# Minibinder substitutions against Pichia replication factor A protein 3

Target, replication factor A protein 3 from Pichia: MESIRVDATLLQQFIGHTVRIIAQVKQVTGNSFVAESNGTVQFTSEADTNELIQGHWYEIVGIVQKDLSIVALQWFDFGENFNASAATKLVEVVHRLPELYYSKD

Starting binder: DDPLIELLEVFDPDNSNYIIIFRDVLERFRERVEKKGSKRARRMLERGEREFKKFVEEYERRRSQ

Folding the sequences together gives this model.
């Protein structure tokens, strides 16, 4: 698994990449949904969105589009027991770990 | 000063989702450190693993009460 953990603030840097994002689902409409991950993110889904629960936190794997939406490929339900502060800190931390996501040699 | 410790400081030991996430972070970091980790990265990993073990023990302690 090589998808990089990001939030809304990093999407522009990862256009065209498969990313992993922890977000709280706010609204589900058809095969689209909106979630919060240190900012609002629009998703379109290739998977069936009927199972998504508004207010639940998910880890979503998807491909960042040029308009900064994400085509969601799969998700993992964390339920209601997560919070925005922890999600924001997680992204900050993993991008500070030496060589975790950036290979230079 | 230590990113892994900073993360544990905002994680609530009552929440098993944080254990799942932190374990995944450590596993990915371990794989990188084992391939090409500097001495600094190895020390960070070792400390992070020790502190995570304490975190899991605290989670388990609270669940047994």
């Amino acid at each position: 698994m090589e998808s990089i953990r990001v939030d809304a603030t990093l999407l522009q840097q990862f256009i065209g990449h498969t990313v992993r994002i922890i977000a709280q689902v706010k609204q589900v409409t058809g095969n689209s949904f909106v979630a919060e991950s240190n900012g609002t993110v629009q998703f379109t889904s290739e998977a069936d969105t009927n199972e998504l629960i508004q207010g639940h936190w998910y880890e979503i794997v998807g491909i960042v589009q040029k308009d900064l939406s994400i085509v969601a490929l799969q998700w993992f339900d964390f339920g209601e027991n997560f919070n925005a502060s922890a999600a924001t800190k997680l992204v900050e931390v993993v991008h500070r770990l030496p060589e975790l996501y950036y290979s230079k040699d | 000063d230590d990113p892994l410790i900073e993360l544990l400081e905002v994680f609530d030991p009552d929440n098993s989702n944080y254990i799942i996430i932190f374990r995944d972070v450590l596993e990915r970091f371990r794989e990188r450190v084992e391939k090409k980790g500097s001495k600094r990265a190895r020390r960070m990993l070792e400390r992070g693993e020790r502190e995570f073990k304490k975190f899991v023990e605290e989670y388990e302690r609270r669940r047994s009460q």

All structures and outcomes here are computed predictions, not experimental measurements.

## 1. Y18R/R32H

Y18R/R32H is a large predicted loss against the starting binder, which remains the working design. Arginine in binder helix 2 keeps target F82 but lacks the tyrosine's A86 contact and N83 hydrogen bond. Histidine still reaches target E99 but no longer L100. Either reduction could matter.

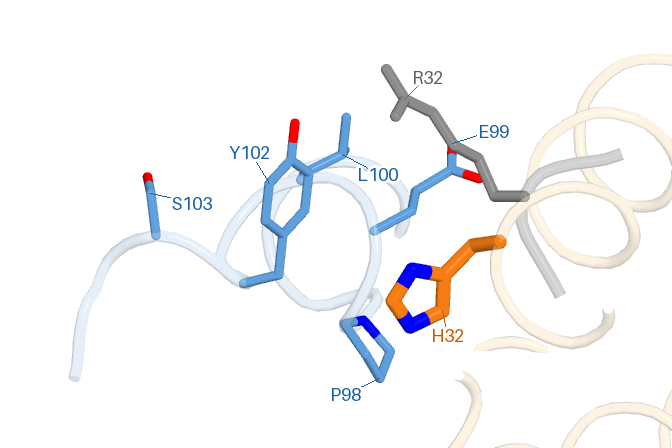
R32H near target E99 and L100, with the old side chain gray, the new orange and target residues blue. Only one of the repeated predictions is pictured each time, with dashes for its possible hydrogen bonds; a bond that most other predictions lack is treated as absent in the text.

## 2. E6I/F11Q

E6I/F11Q is predicted to be severely damaging. Isoleucine in binder helix 1 still touches target K89 but cannot form the glutamate's salt bridges to K89 and R96. In the following loop, glutamine loses the phenylalanine's nonpolar contact with target A86.

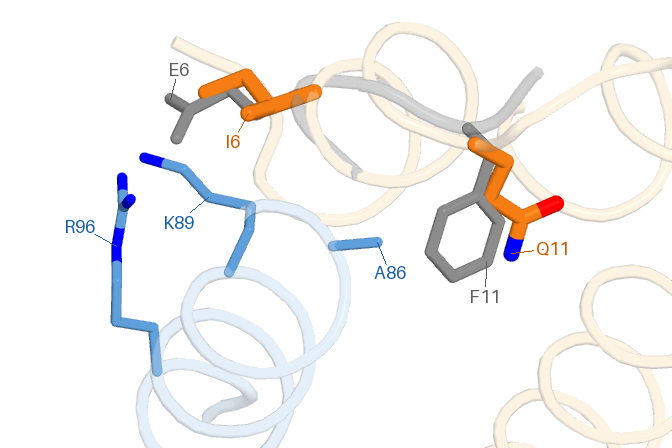
E6I/F11Q with target A86, K89 and R96.

## 3. P3I/V25L

P3I/V25L brings a large predicted loss. Isoleucine keeps the proline's target neighbors, V93, R96 and L97, although binder E6 loses its bridge to R96. Leucine in helix 2 trades target V94 for L100, perhaps because the longer side chain fits poorly where valine sits.

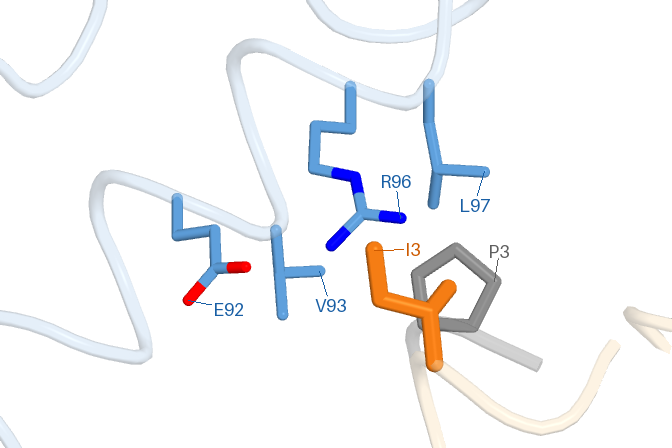
P3I beside target V93, R96 and L97.

## 4. F29Y/R32K

F29Y/R32K is a predicted gain and becomes the working design. Tyrosine in helix 2 retains target L97, exchanges P98 for E99 and L100, and hydrogen-bonds to E99. Lysine keeps target E99 while releasing L100. A ring with a hydroxyl plausibly suits this partly nonpolar, partly acidic loop, but neither substitution is tested alone.

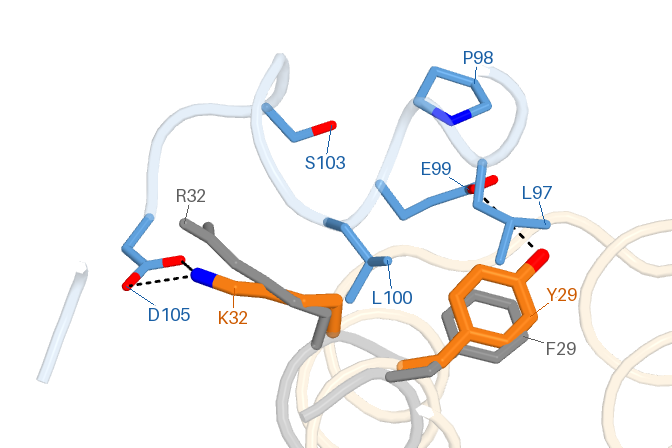
F29Y/R32K with target L97, P98, E99 and L100.

## 5. P3M/N15L

P3M/N15L is predicted to be damaging. Methionine touches target R96 and L97 but misses V93, which proline reaches. In the binder loop, leucine stays against target N81, yet its hydrocarbon side chain cannot replace the asparagine's hydrogen bond to that residue's backbone.

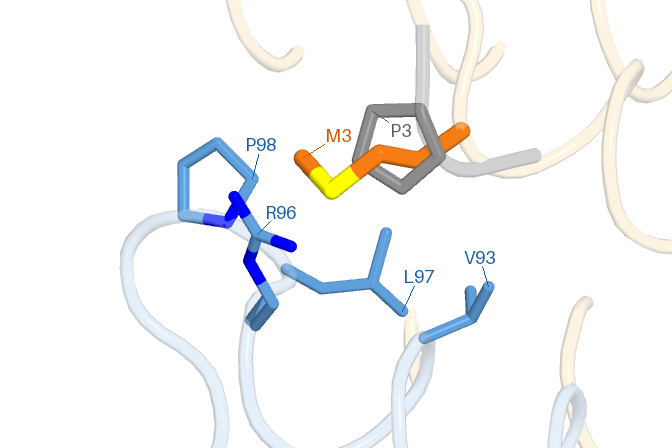
P3M near target V93, R96 and L97.

## 6. V25R/Y29I

V25R/Y29I produces a large predicted loss. This candidate cannot be placed reliably on the target, so its contacts are unknown. Arginine may put charge against nonpolar target V94, where valine rests, and isoleucine lacks the tyrosine's means of hydrogen-bonding to target E99.

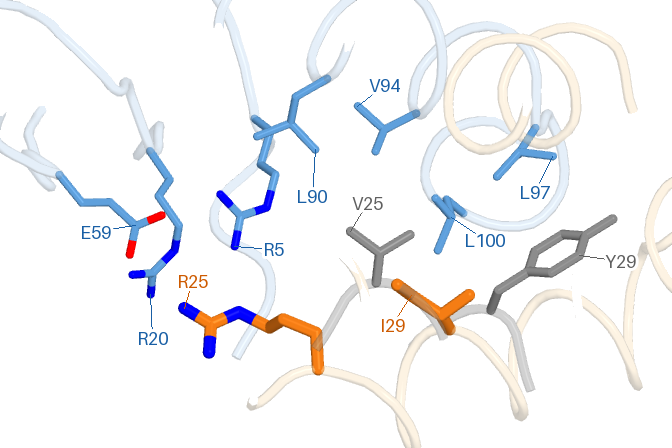
V25R/Y29I laid onto the working design's pose, near target V94, L97 and L100.

## 7. L4N/E6S

L4N/E6S is predicted to be strongly damaging. Asparagine gives up the leucine's hydrophobic contact with target L97. Serine, short and uncharged, only grazes target K89 and V93, and the salt bridges to K89 and R96 disappear. Binder helix 1 seems to lose both nonpolar and electrostatic support.

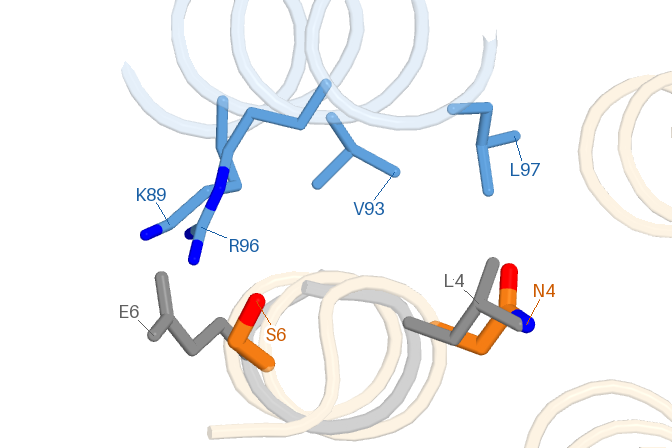
L4N/E6S with target K89, V93, R96 and L97.

## 8. E6D/Y29F

E6D/Y29F comes out as a predicted loss. The shorter aspartate bridges to target R96 but no longer to K89. Phenylalanine returns to target L97 and P98, without the E99 hydrogen bond. This is consistent with a benefit from glutamate's reach, tyrosine's hydroxyl or both.

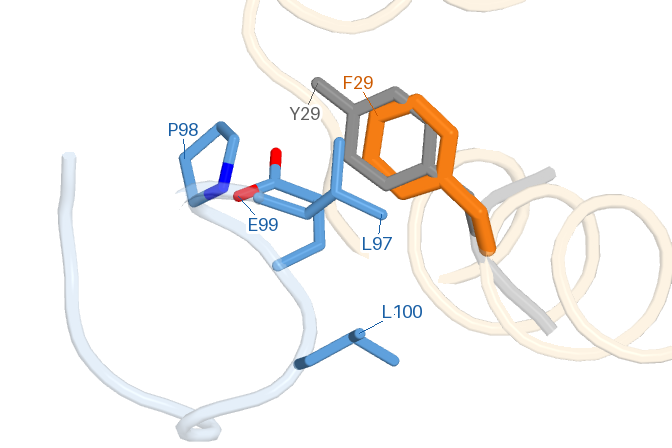
Y29F beside target L97, P98, E99 and L100.

## 9. D12P/N17A

D12P/N17A is predicted to be advantageous and joins F29Y/R32K in the working design. Proline meets target N83, whereas aspartate has no lasting partner. Alanine in helix 2 stays against target F78 and F82 but surrenders hydrogen bonds to the F78 and N81 backbone.

Nearby, binder N15 picks up the target F78 backbone and binder D14 bonds to target N81. A stiffer loop and a smaller side chain may allow this rearrangement, though their contributions cannot be separated.

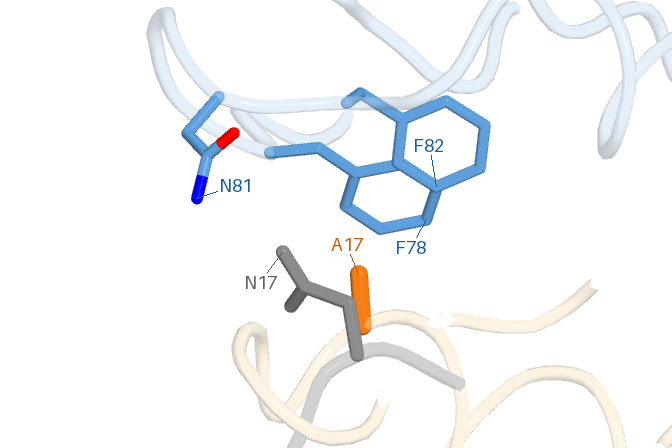
N17A with target F78, N81 and F82.

## 10. V10L/D24E

V10L/D24E gives a predicted loss against the new working design. Glutamate keeps the aspartate's salt bridge to target R5 and adds R20. Leucine retains target K89 but loses A86, while binder E6 and L7 disengage from K89. Disturbing helix 1 may outweigh the added charge pairing.

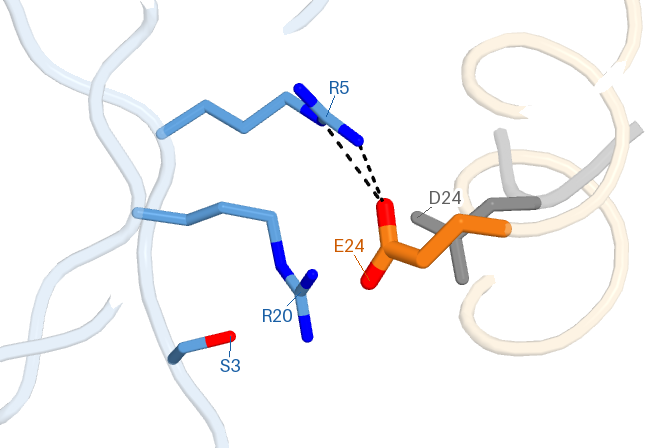
D24E near target S3, R5 and R20.

## 11. L4F/A17F

L4F/A17F is a large predicted loss. Binder F4 rests on target L97, which leucine now only brushes. Binder F17 keeps target F78 but loses F82, and the loop contacts acquired in candidate 9 vanish. The bulky ring possibly crowds a spot that accommodates alanine or asparagine.

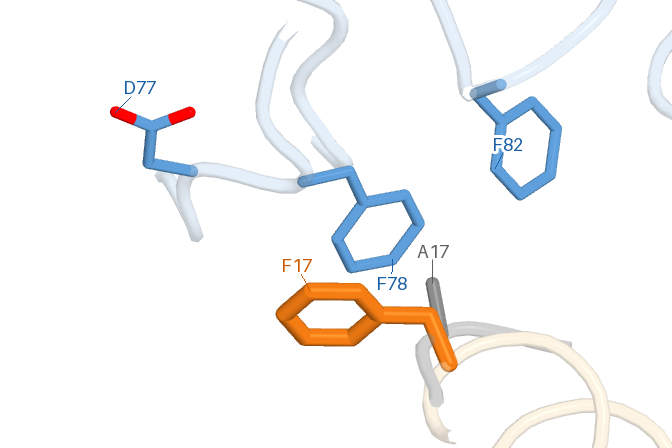
A17F beside target D77, F78 and F82.

## 12. L7Y/Y18H

L7Y/Y18H is predicted to be highly damaging. Tyrosine meets the same target residues as leucine, K89, L90 and V93, but neighboring binder V10 loses its contacts, suggesting crowding. Histidine keeps target F82 without the hydrogen bond that binder Y18 now makes to the target N83 backbone.

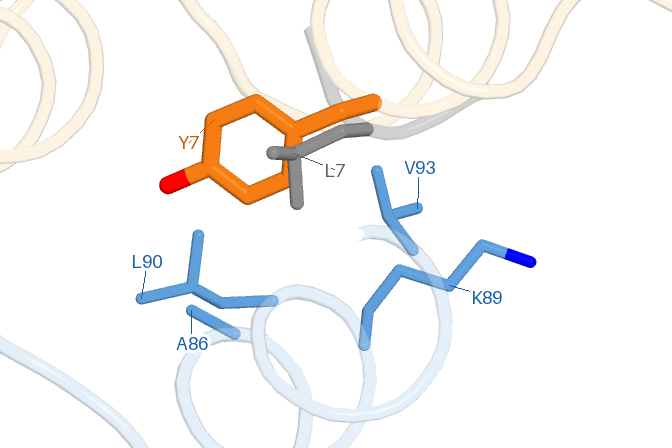
L7Y with target A86, K89, L90 and V93.

## 13. N15L/Y18H

For N15L/Y18H, the predicted loss is large. Leucine lies against target N81 and F82 in place of the asparagine's hydrogen bonds to the F78 and N81 backbone. Histidine again misses the target N83 backbone. Nonpolar contact appears a poor replacement for polar partners along this stretch.

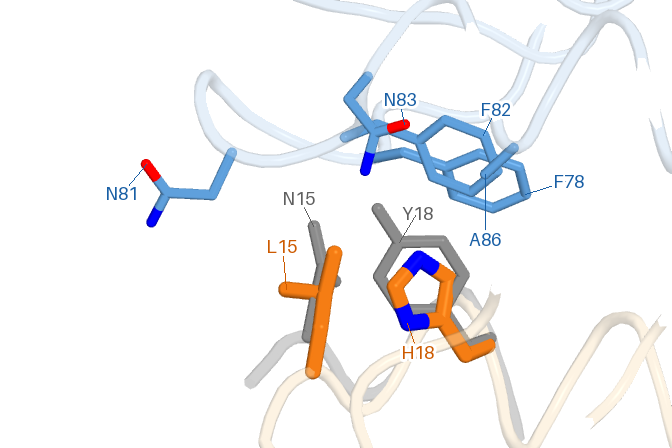
N15L/Y18H near target F78, N81, F82 and N83.

## 14. E6Q/K32F

E6Q/K32F is predicted to be tolerated, with essentially no change, and is not carried forward. Glutamine replaces the salt bridges to target K89 and R96 with a hydrogen bond to R96. Phenylalanine contacts target Y102 instead of E99. A long polar side chain may suffice at binder position 6, or the substitutions may offset each other.

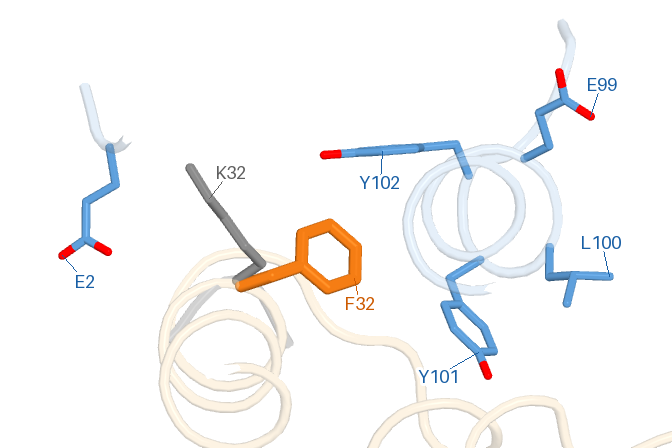
K32F with target E99, L100 and Y102.

## 15. Y18H/I21E

Y18H/I21E leads to a large predicted loss. Binder I21 sits among hydrophobic target I22, F78, F82 and L90. Glutamate there bridges to target R5 but loses L90 and approaches the like-charged E59. Histidine preserves the target N83 backbone bond this time, so burying an acid is a plausible cost, though not an isolated one.

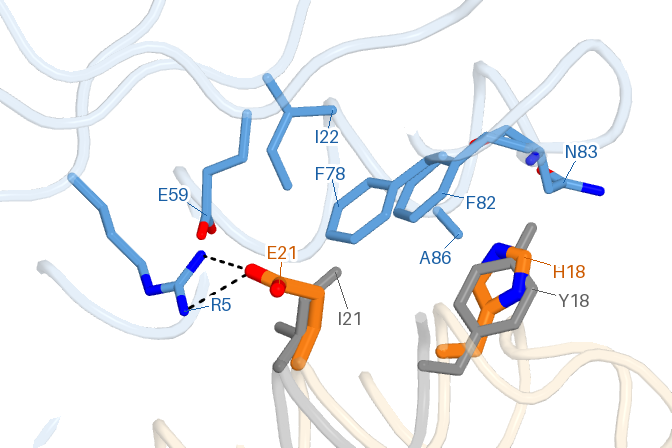
Y18H/I21E near target R5, I22, E59, F78, F82 and N83.

## 16. Y18F/I21Y

Y18F/I21Y is predicted to be severely damaging. Binder F18 has no stable target partner, forfeiting F82 and the N83 backbone. Binder Y21 extends to target R5 and E59 and also leaves F82. The larger ring may fit the hydrophobic patch less well than isoleucine.

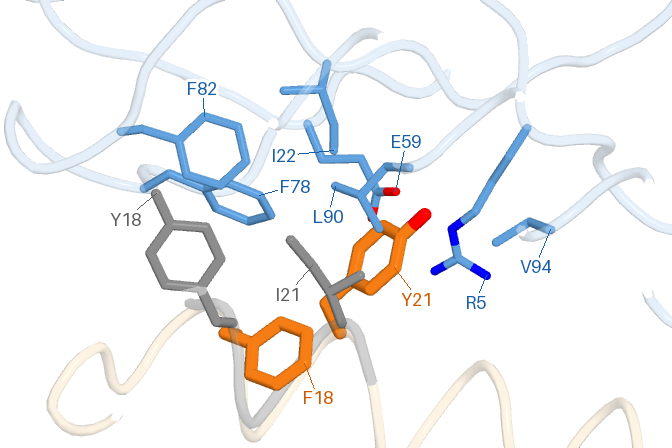
Y18F/I21Y with target R5, I22, E59, F78, F82 and L90.

## 17. Y18F/A41F

Y18F/A41F yields a large predicted loss. Binder F18 touches target F82 and A86 but has no hydroxyl for the N83 backbone. In helix 3, where alanine only skims target E99, phenylalanine reaches L100 and Y101. The missing hydrogen bond, the new bulk or both could be responsible.

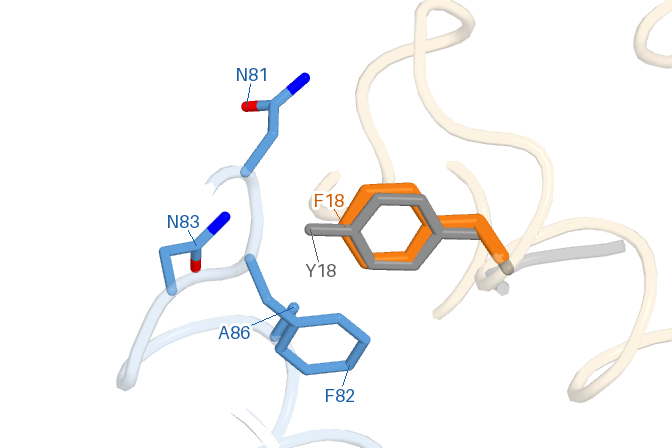
Y18F beside target N81, F82, N83 and A86.

## 18. I21K/D24E

I21K/D24E is predicted to be strongly damaging. Lysine pairs with target E59 but abandons I22 and F82 and comes close to the positive R5 and R20. Binder E24 again bridges to those arginines. New salt bridges apparently fail to repay the repulsion and lost hydrophobic contact.

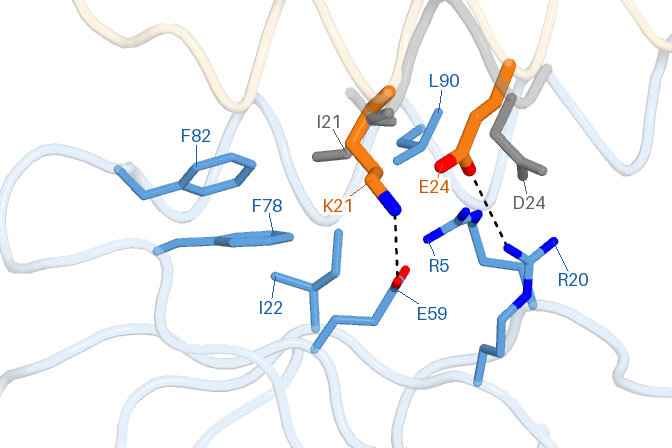
I21K/D24E near target R5, R20, I22, E59 and F82.

## 19. D14R/Y18H

D14R/Y18H results in a large predicted loss. Arginine loses the aspartate's hydrogen bond to target N81 and finds no steady replacement. Histidine retains target F82 but not the N83 backbone bond. Binder P12 also leaves target N83, suggesting that the loop is less well seated.

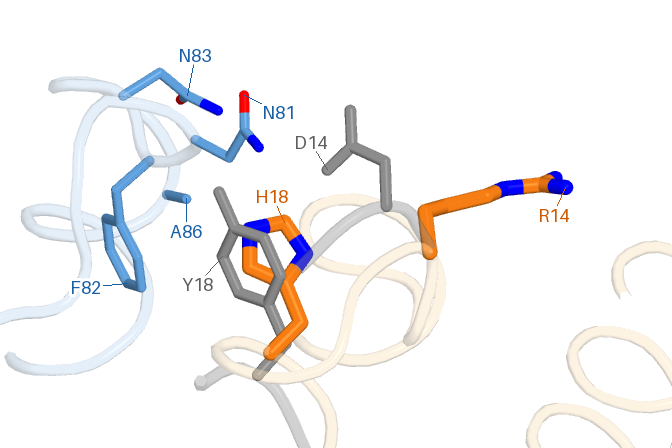
D14R/Y18H with target N81, F82, N83 and A86.

## Final design and target preferences

The best design overall carries D12P/N17A/F29Y/R32K. It is a large predicted gain over the start, with a confidently modelled interface.

Final binder: DDPLIELLEVFPPDNSAYIIIFRDVLERYREKVEKKGSKRARRMLERGEREFKKFVEEYERRRSQ

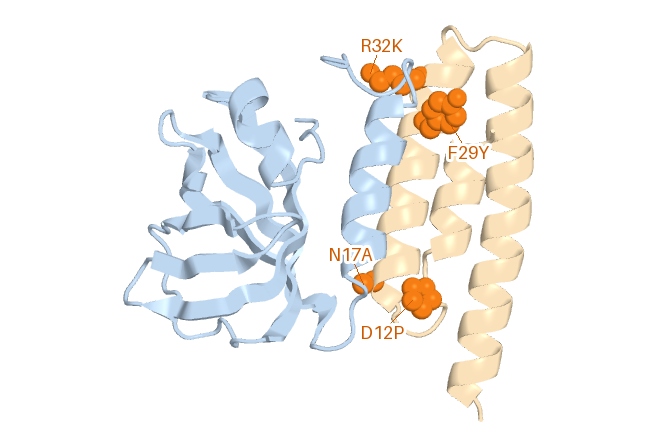
The final complex, target pale blue and binder pale orange, with the D12P/N17A/F29Y/R32K side chains as orange spheres.

The predictions favor a hydrophobic center of modestly sized side chains: binder I21 against target I22, F78, F82 and L90, and binder P3, L7, V10 and V25 along the target helix bearing A86, V93 and V94. Candidates that add bulk or charge here fare worse, although paired substitutions make each positional preference an inference.

Along target F78 to N83, they favor hydrogen-bonding side chains at binder D14, N15 and Y18, together with proline at 12 and a small residue at 17. Every candidate replacing Y18 is a large predicted loss.

At the edges, they favor a long acidic or polar residue at binder position 6 for target R96, aspartate at 24 for target R5, and tyrosine at 29, paired with lysine at 32, for target L97 and E99. They argue against trading central hydrophobic fit or hydrogen bonds to the target backbone for extra salt bridges or larger nonpolar groups.